Side-chain swaps in a minibinder against a TonB domain

The target is a TonB C-terminal domain-containing protein from Alphaproteobacteria.

Target sequence: MPLPQPASPQTASSTLSAARAAYLRRLWEWIAARRPAGLHLEGEALINFSIGPDGALRGLSLAQSSGNTQLDRLALRTVRLAAPFPRPPESLDAEKLDFVLPFHFN

Starting binder sequence: GITDREAARIALRVLRELFSPDEPVSLMLQYRREGDRRFLVATLIREGDPLPRSHEFPLEEPGDAAEFTRAVVRAFRQ

Folding the sequences together gives this model.
């Protein structure tokens, strides 16, 4: 069994990428759990939103309309009401947490 | 280079084409900066998969959309 090696710049970058991916998965699950159930709306909206280091919603906009006003409004409302979000890990403190989420209800 | 919005739209299109319409996948994108450098982070989430697949793509020096498209395909192909 080889001895553990100290973290290299490449290894440290991969560790940060893993922390980011885990947070994005948690964030996605958080929002998904708050979607209204039982709706069958056709289309997909792209929602842009930003999260502060305390988990607060900082910005929210419709990056791309689904073509269905009801879906668009519901998507924005779902993200807005999901705030506050899980607190981002401290390893991501230096980043602007600016996300795009494809949103659909089927 | 390409803009943040172009990169996000390309990544979504490519990932939907790479993964069958019959296979449910979920995507989350992040715009990220490191100093003057811009990146797109794409995370693919599959139900039942314990580890999300995530890749980061620089947005400055690839030059054009075709190079970016190939980078996304290469990163997410098996």
């Amino acid at each position: 069994m080889p001895l553990p090696q100290p973290a290299s710049p490449q290894t440290a970058s991969s560790t940060l990428s893993a922390a980011r991916a885990a947070y994005l998965r948690r964030l996605w699950e958080w929002i998904a759990a708050r979607r209204p159930a039982g709706l069958h709306l056709e289309g997909e909206a792209l929602i842009n939103f930003s999260i502060g280091p305390d988990g607060a919603l900082r910005g929210l906009s419709l990056a791309q309309s689904s073509g269905n006003t009801q879906l668009d409004r519901l998507a924005l409302r779902t993200v807005r009401l999901a705030a506050p979000f899980p607190r981002p890990p401290e390893s991501l403190d230096a980043e602007k947490l600016d996300f795009v989420l494809p949103f659909h209800f089927n | 280079g390409i803009t943040d919005r172009e990169a996000a739209r390309i990544a979504l299109r490519v990932l939907r084409e790479l993964f069958s319409p019959d296979e449910p996948v979920s995507l989350m994108l992040q715009y990220r900066r490191e100093g003057d450098r811009r990146f797109l982070v794409a995370t693919l989430i599959r139900e039942g998969d314990p580890l999300p697949r995530s890749h980061e793509f620089p947005l400055e020096e690839p030059g054009d959309a075709a190079e970016f498209t190939r980078a996304v395909v290469r990163a997410f192909r098996q």

Every structure and outcome here is a computed prediction, and none has been tested by experiment.

1. Take the starting binder as our template, and swap Q to E at position 30 and R to Y at position 32. Is the effect on predicted affinity positive, negative, or null? Strongly negative. On the binder's first strand, E30 gains a salt bridge to target R20 but loses the hydrogen bond to target E95. Y32 removes a positive charge near R20, yet also loses touch with E95. The charges look better matched, so the size of the loss is hard to explain.

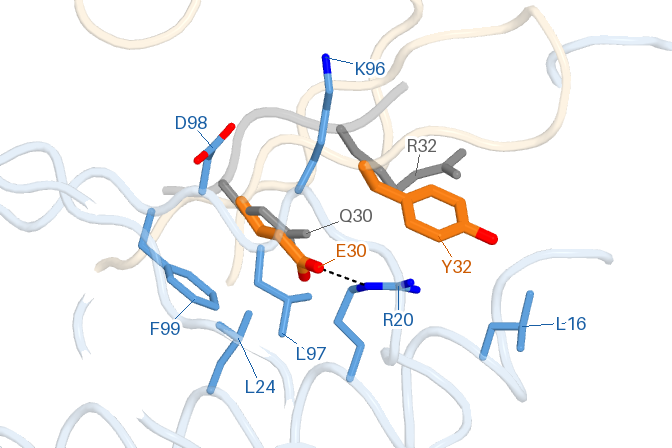
Q to E at position 30 and R to Y at position 32, with old side chains gray, new ones orange, and target residues, including R20 and F99, blue. The close-ups each come from a single predicted structure, whose polar contacts are dashed; the text follows the consensus of the predictions, so the two can differ.

2. Can you tell me whether I to T at position 45 makes a weaker binder in the prediction? Yes, a far weaker one. On the second strand, I45 rests against target R25 and W28, whereas the variant cannot be placed reliably on the target. Threonine is probably too small and polar for that surface.

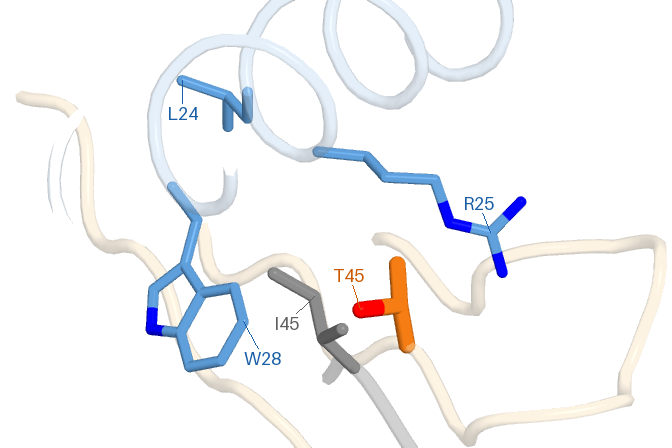
I to T at position 45, beside target L24, R25 and W28.

3. True or false: R to W at position 32 strengthens predicted binding. False; it gets weaker. The arginine lies against target E95, near the like charge of target R20. Tryptophan meets target L92 instead, while binder Q30 loses its hydrogen bond to E95 and binder T43 leaves target A21. The bulky ring may unsettle its neighbours.

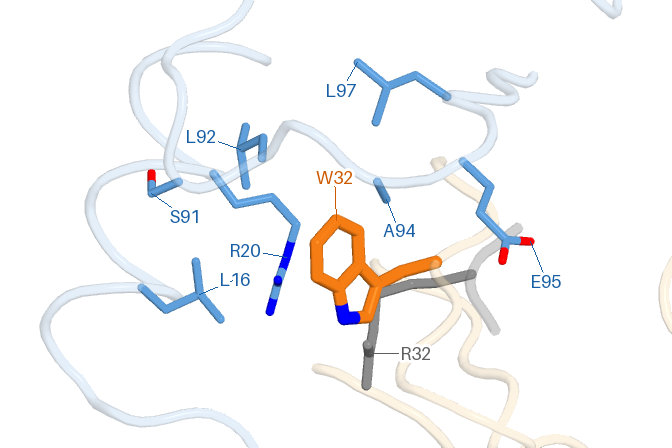
R to W at position 32, near target R20, L92 and E95.

4. May I ask whether M to Y at position 28, with I to Q at position 45, is bad news for modelled binding? Yes, very bad news. Binder M28 nestles among target L24, L27, W28, F99 and L101, and binder I45 covers target R25 and W28. The variant finds no dependable binding arrangement. Both swaps bring polar groups to a largely hydrophobic patch, and either could be responsible.

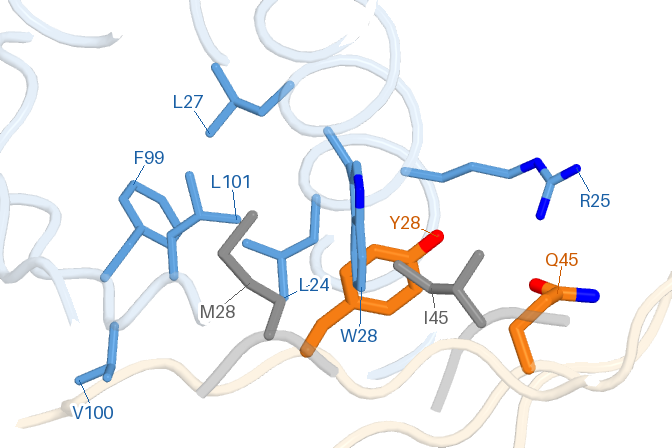
M to Y at position 28 and I to Q at position 45, with target L24, W28 and F99.

5. If we swap M to F at position 28, do we lose predicted affinity? Yes, it falls sharply. Phenylalanine reaches the same target residues as methionine, but the binder shifts, its I45 sliding from target W28 to L24 and its Q30 releasing target E95. The pocket seems to suit a flexible chain better than a rigid ring.

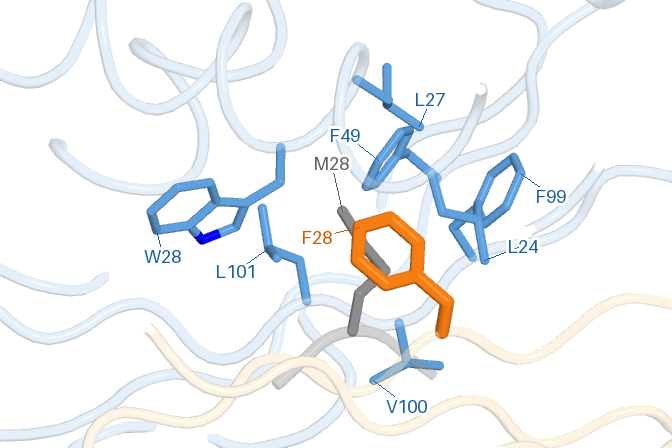
M to F at position 28, among target L24, L27, W28, F99 and L101.

6. Would V to K at position 41 help or hurt the modelled interaction? Hurt, and badly. V41, on the second strand, lies against target R20, and with lysine no trustworthy complex emerges. Repulsion between the positive side chains is a likely cause.

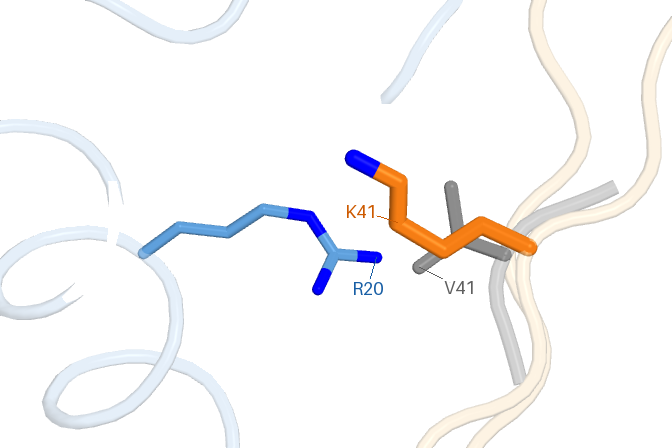
V to K at position 41, next to target R20.

7. Is the effect of I to V at position 45 on computed affinity positive, negative, or null? Negative. Valine keeps the contact with target R25 but no longer reaches W28, and binder V41 and T43 come away from target R20 and A21. Since threonine fares worse still, both reach and hydrophobic character appear to matter here.

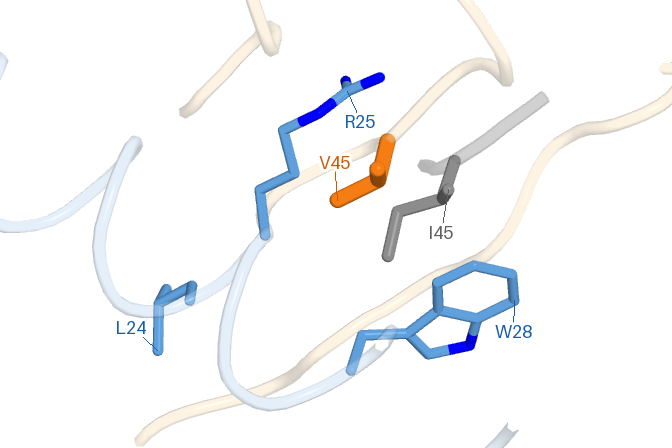
I to V at position 45, beside target L24, R25 and W28.

8. I wonder, does L to K at position 27 make this a weaker binder? Yes, it is predicted to be weaker. Binder L27, on the first strand, only grazes target W28, L101 and P102, and lysine still brushes the last two. Yet the binder shifts and loses contacts with target R20, A21 and R25. The leucine may help hold the strand in position.

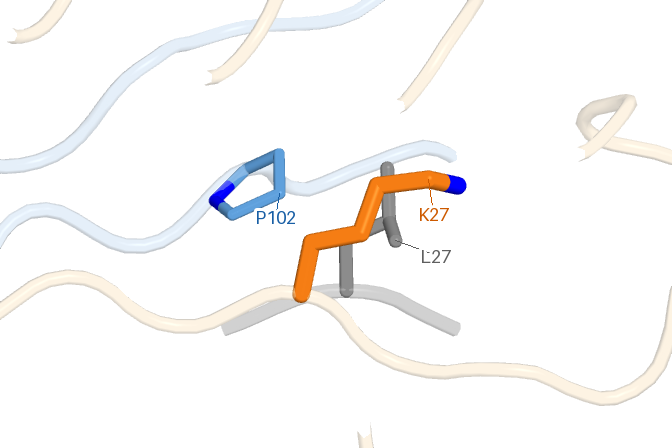
L to K at position 27, near target P102.

9. True or false: L to V at position 29, with Y to R at position 31, strengthens modelled binding. False; it weakens. Both positions keep their backbone hydrogen bonds to the target strand, at V100 and D98 respectively. R31 adds a salt bridge to target D98 and a hydrogen bond to target N48, but gives up the tyrosine's contact with V100. Lost hydrophobic cover may outweigh the polar gains, though we cannot separate the swaps.

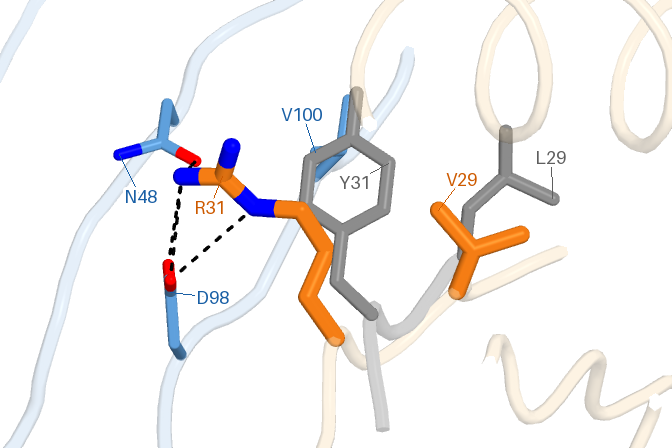
L to V at position 29 and Y to R at position 31, with target N48, D98 and V100.

10. Would you say that T to W at position 43 is bad news for predicted binding? No, it's good news, and this variant becomes the template. From the second strand, threonine touches A21 and L24 on the target helix. Tryptophan keeps both and extends to target R20, and binder R46 gains a backbone hydrogen bond to target R25. The broad ring probably covers the helix better, even though binder V41 and I45 let go of R20 and R25.

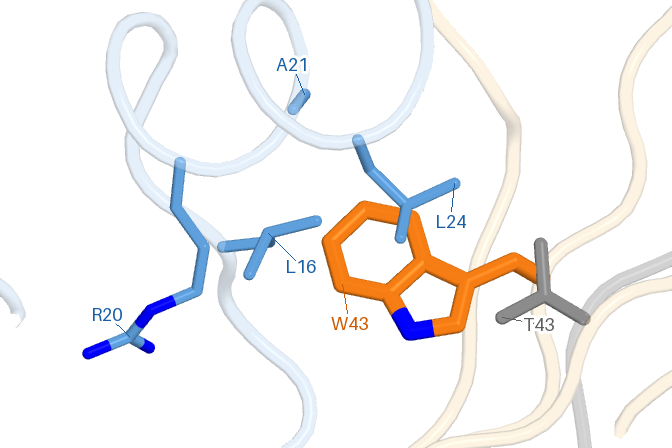
T to W at position 43, against target R20, A21 and L24.

11. If we now swap Q to F at position 30, do we lose computed affinity? Yes, a great deal. Glutamine leans on target F99, and phenylalanine adds target R20 and L24. But the binder moves: its M28 loses target L24 and F49, and its W43 loses R20. The new ring seems to compete for space its neighbours already use well.

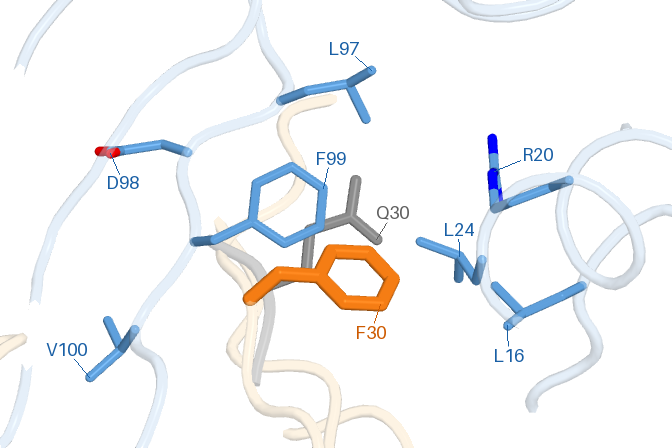
Q to F at position 30, among target R20, L24 and F99.

12. Would R to L at position 5, with D to E at position 49, help or hurt the predicted interaction? Help, and both swaps enter the template. On the first helix, R5 hydrogen-bonds to the backbone of target A63, whereas leucine only skims target L46 and A63. In a binder loop, E49 keeps the backbone hydrogen bond that aspartate makes to target R25. These contacts do not explain the gain, and neither swap can claim it alone.

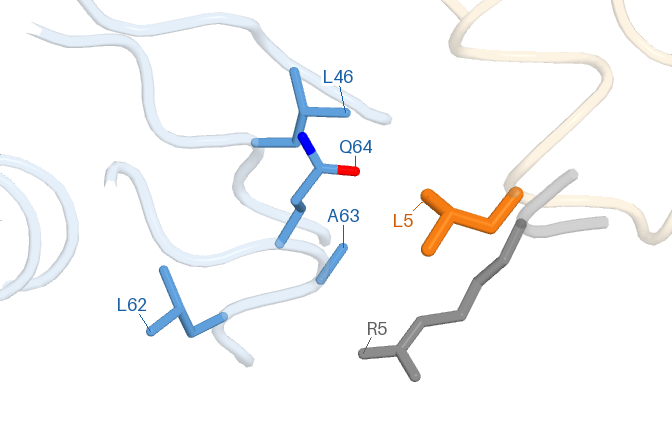
R to L at position 5, near target L46, A63 and Q64.

13. Is the effect of L to R at position 29 on expected affinity positive, negative, or null? Heavily negative. Binder L29 pairs its backbone with target V100, and with arginine the binder's placement becomes uncertain. A long, charged side chain beside that valine may disrupt the pairing of the strands.

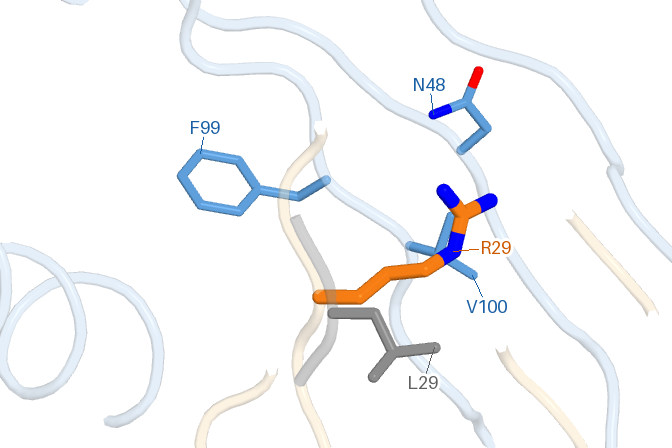
L to R at position 29, laid onto the template's pose, with target N48, F99 and V100.

14. Might you tell me whether L to A at position 12 gives a weaker binder in the prediction? Not weaker, just about equivalent, so the template keeps leucine. From the first helix, L12 touches target L46 and P102, while alanine reaches only L46. New contacts may compensate, as binder L27 settles on P102 and binder L5 and R9 engage target A63.

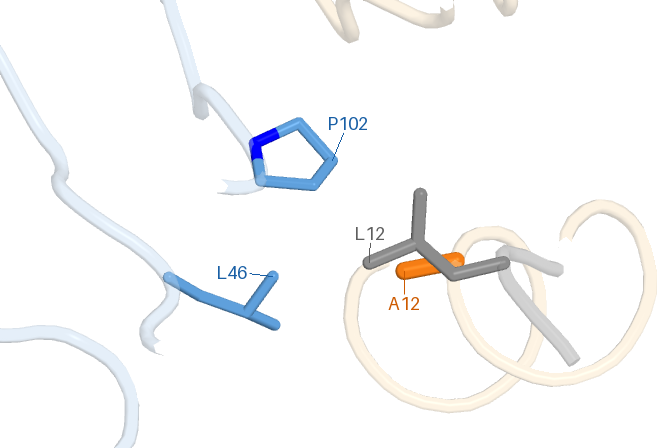
L to A at position 12, beside target L46 and P102.

15. True or false: M to R at position 28 strengthens computed binding. False; it gets much weaker. In the template, methionine fills the pocket of target L24, L27, W28, F49, F99 and L101. Arginine yields no convincing complex, presumably because burying a charge among these hydrophobic residues is so costly.

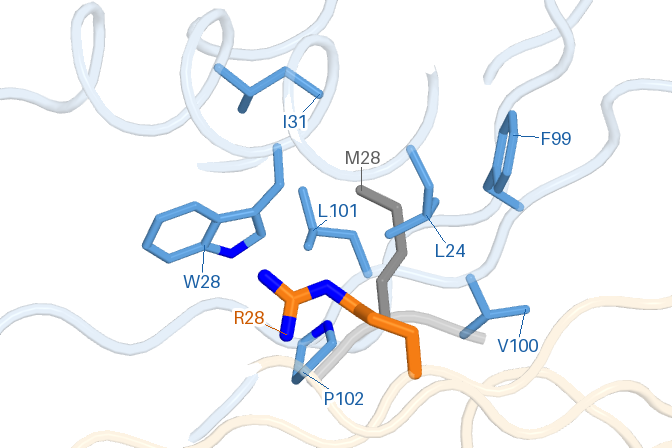
M to R at position 28, laid onto the template's pose, with target L24, W28, F99 and L101.

16. If you don't mind my asking, is L to F at position 15 bad news for modelled binding? No, it's good news, and the template takes the swap. Neither side chain, on the first helix, makes lasting contact with the target. Elsewhere, binder L5, L12 and L29 gain contacts with target A63, E44 and V100 respectively. The effect looks indirect, perhaps through packing within the binder.

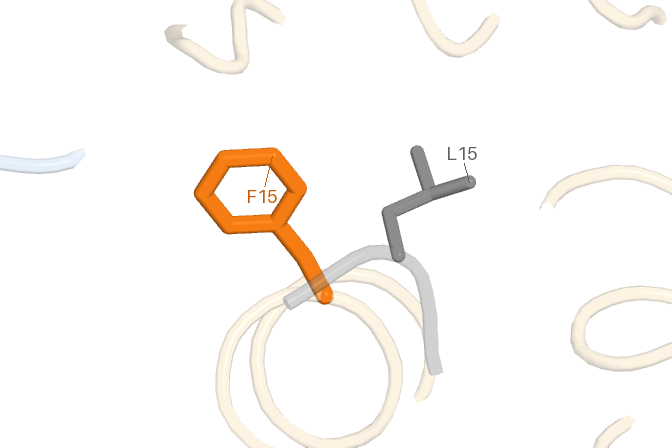
L to F at position 15, with no target residue close enough to be drawn.

17. If we swap P to M at position 52, do we lose predicted affinity? Yes, it falls. This loop proline sits against target A21, L24 and R25. Methionine gives up A21, while binder M28 loses target L24 and F49 and binder I45 also loses L24. Proline's rigidity may keep this region seated on the target helix.

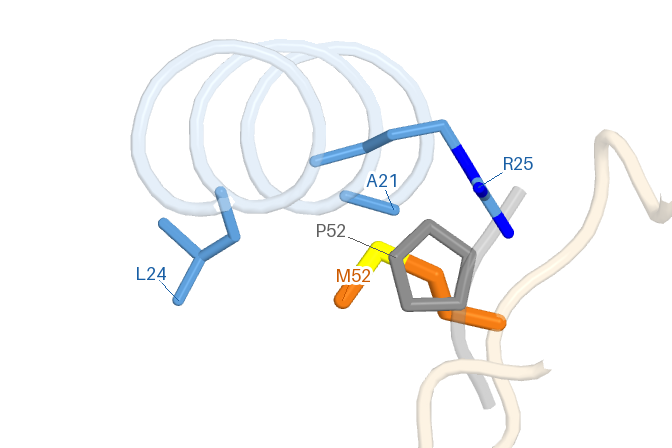
P to M at position 52, against target A21, L24 and R25.

18. Would L to K at position 27, with E to N at position 49, help or hurt the computed interaction? Hurt, severely. Where leucine only brushes target L101 and P102, lysine presses on P102 and forms a salt bridge with target E44. N49 keeps the backbone hydrogen bond to target R25. However, binder L5, L12 and R46 lose their contacts with target A63, E44 and R25. Lysine alone is unfavorable in variant 8, so it probably contributes, but asparagine may too.

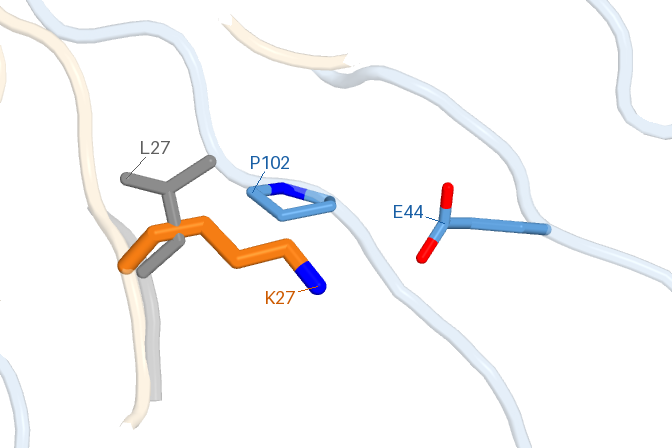
L to K at position 27, with target E44 and P102.

The best design overall is variant 16, which ranks far above the start and has a confidently predicted interface. It carries R to L at position 5, L to F at position 15, T to W at position 43 and D to E at position 49.

Its sequence: GITDLEAARIALRVFRELFSPDEPVSLMLQYRREGDRRFLVAWLIREGEPLPRSHEFPLEEPGDAAEFTRAVVRAFRQ

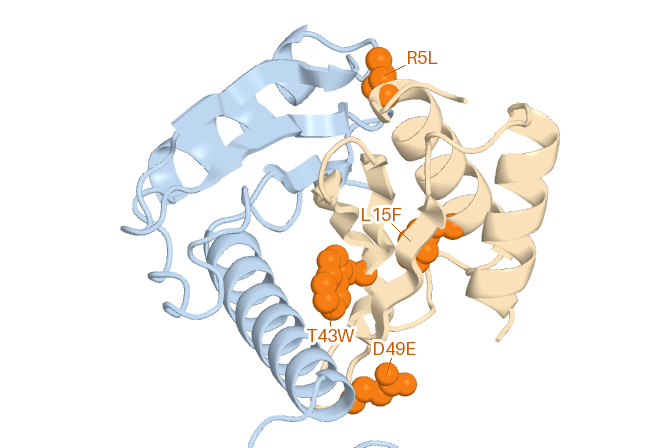
The whole final complex, with the target pale blue, the binder pale orange and the side chains that differ from the start as orange spheres.

So what does this target want from a binder? The predictions favor a first strand that pairs with target V100 and D98 through binder L29 and Y31, with a flexible methionine at position 28 in the hydrophobic pocket and glutamine beside it at 30. Against the target helix, they favor a broad tryptophan at binder position 43, isoleucine at 45 and proline at 52. On the binder's first helix, R9 and R16 supply polar contacts to target Q64 and E44, position 12 tolerates alanine, and phenylalanine is preferred at 15. Binder L5 and E49 are supported only as a pair.

The predictions argue against positive charges at binder positions 27, 28, 29 and 41, against the aromatic rings tried at 28, 30 and 32, and against smaller or polar side chains at 45. They also favor preserving hydrophobic fit over adding salt bridges, since each variant that gains such a bridge still ranks below its template.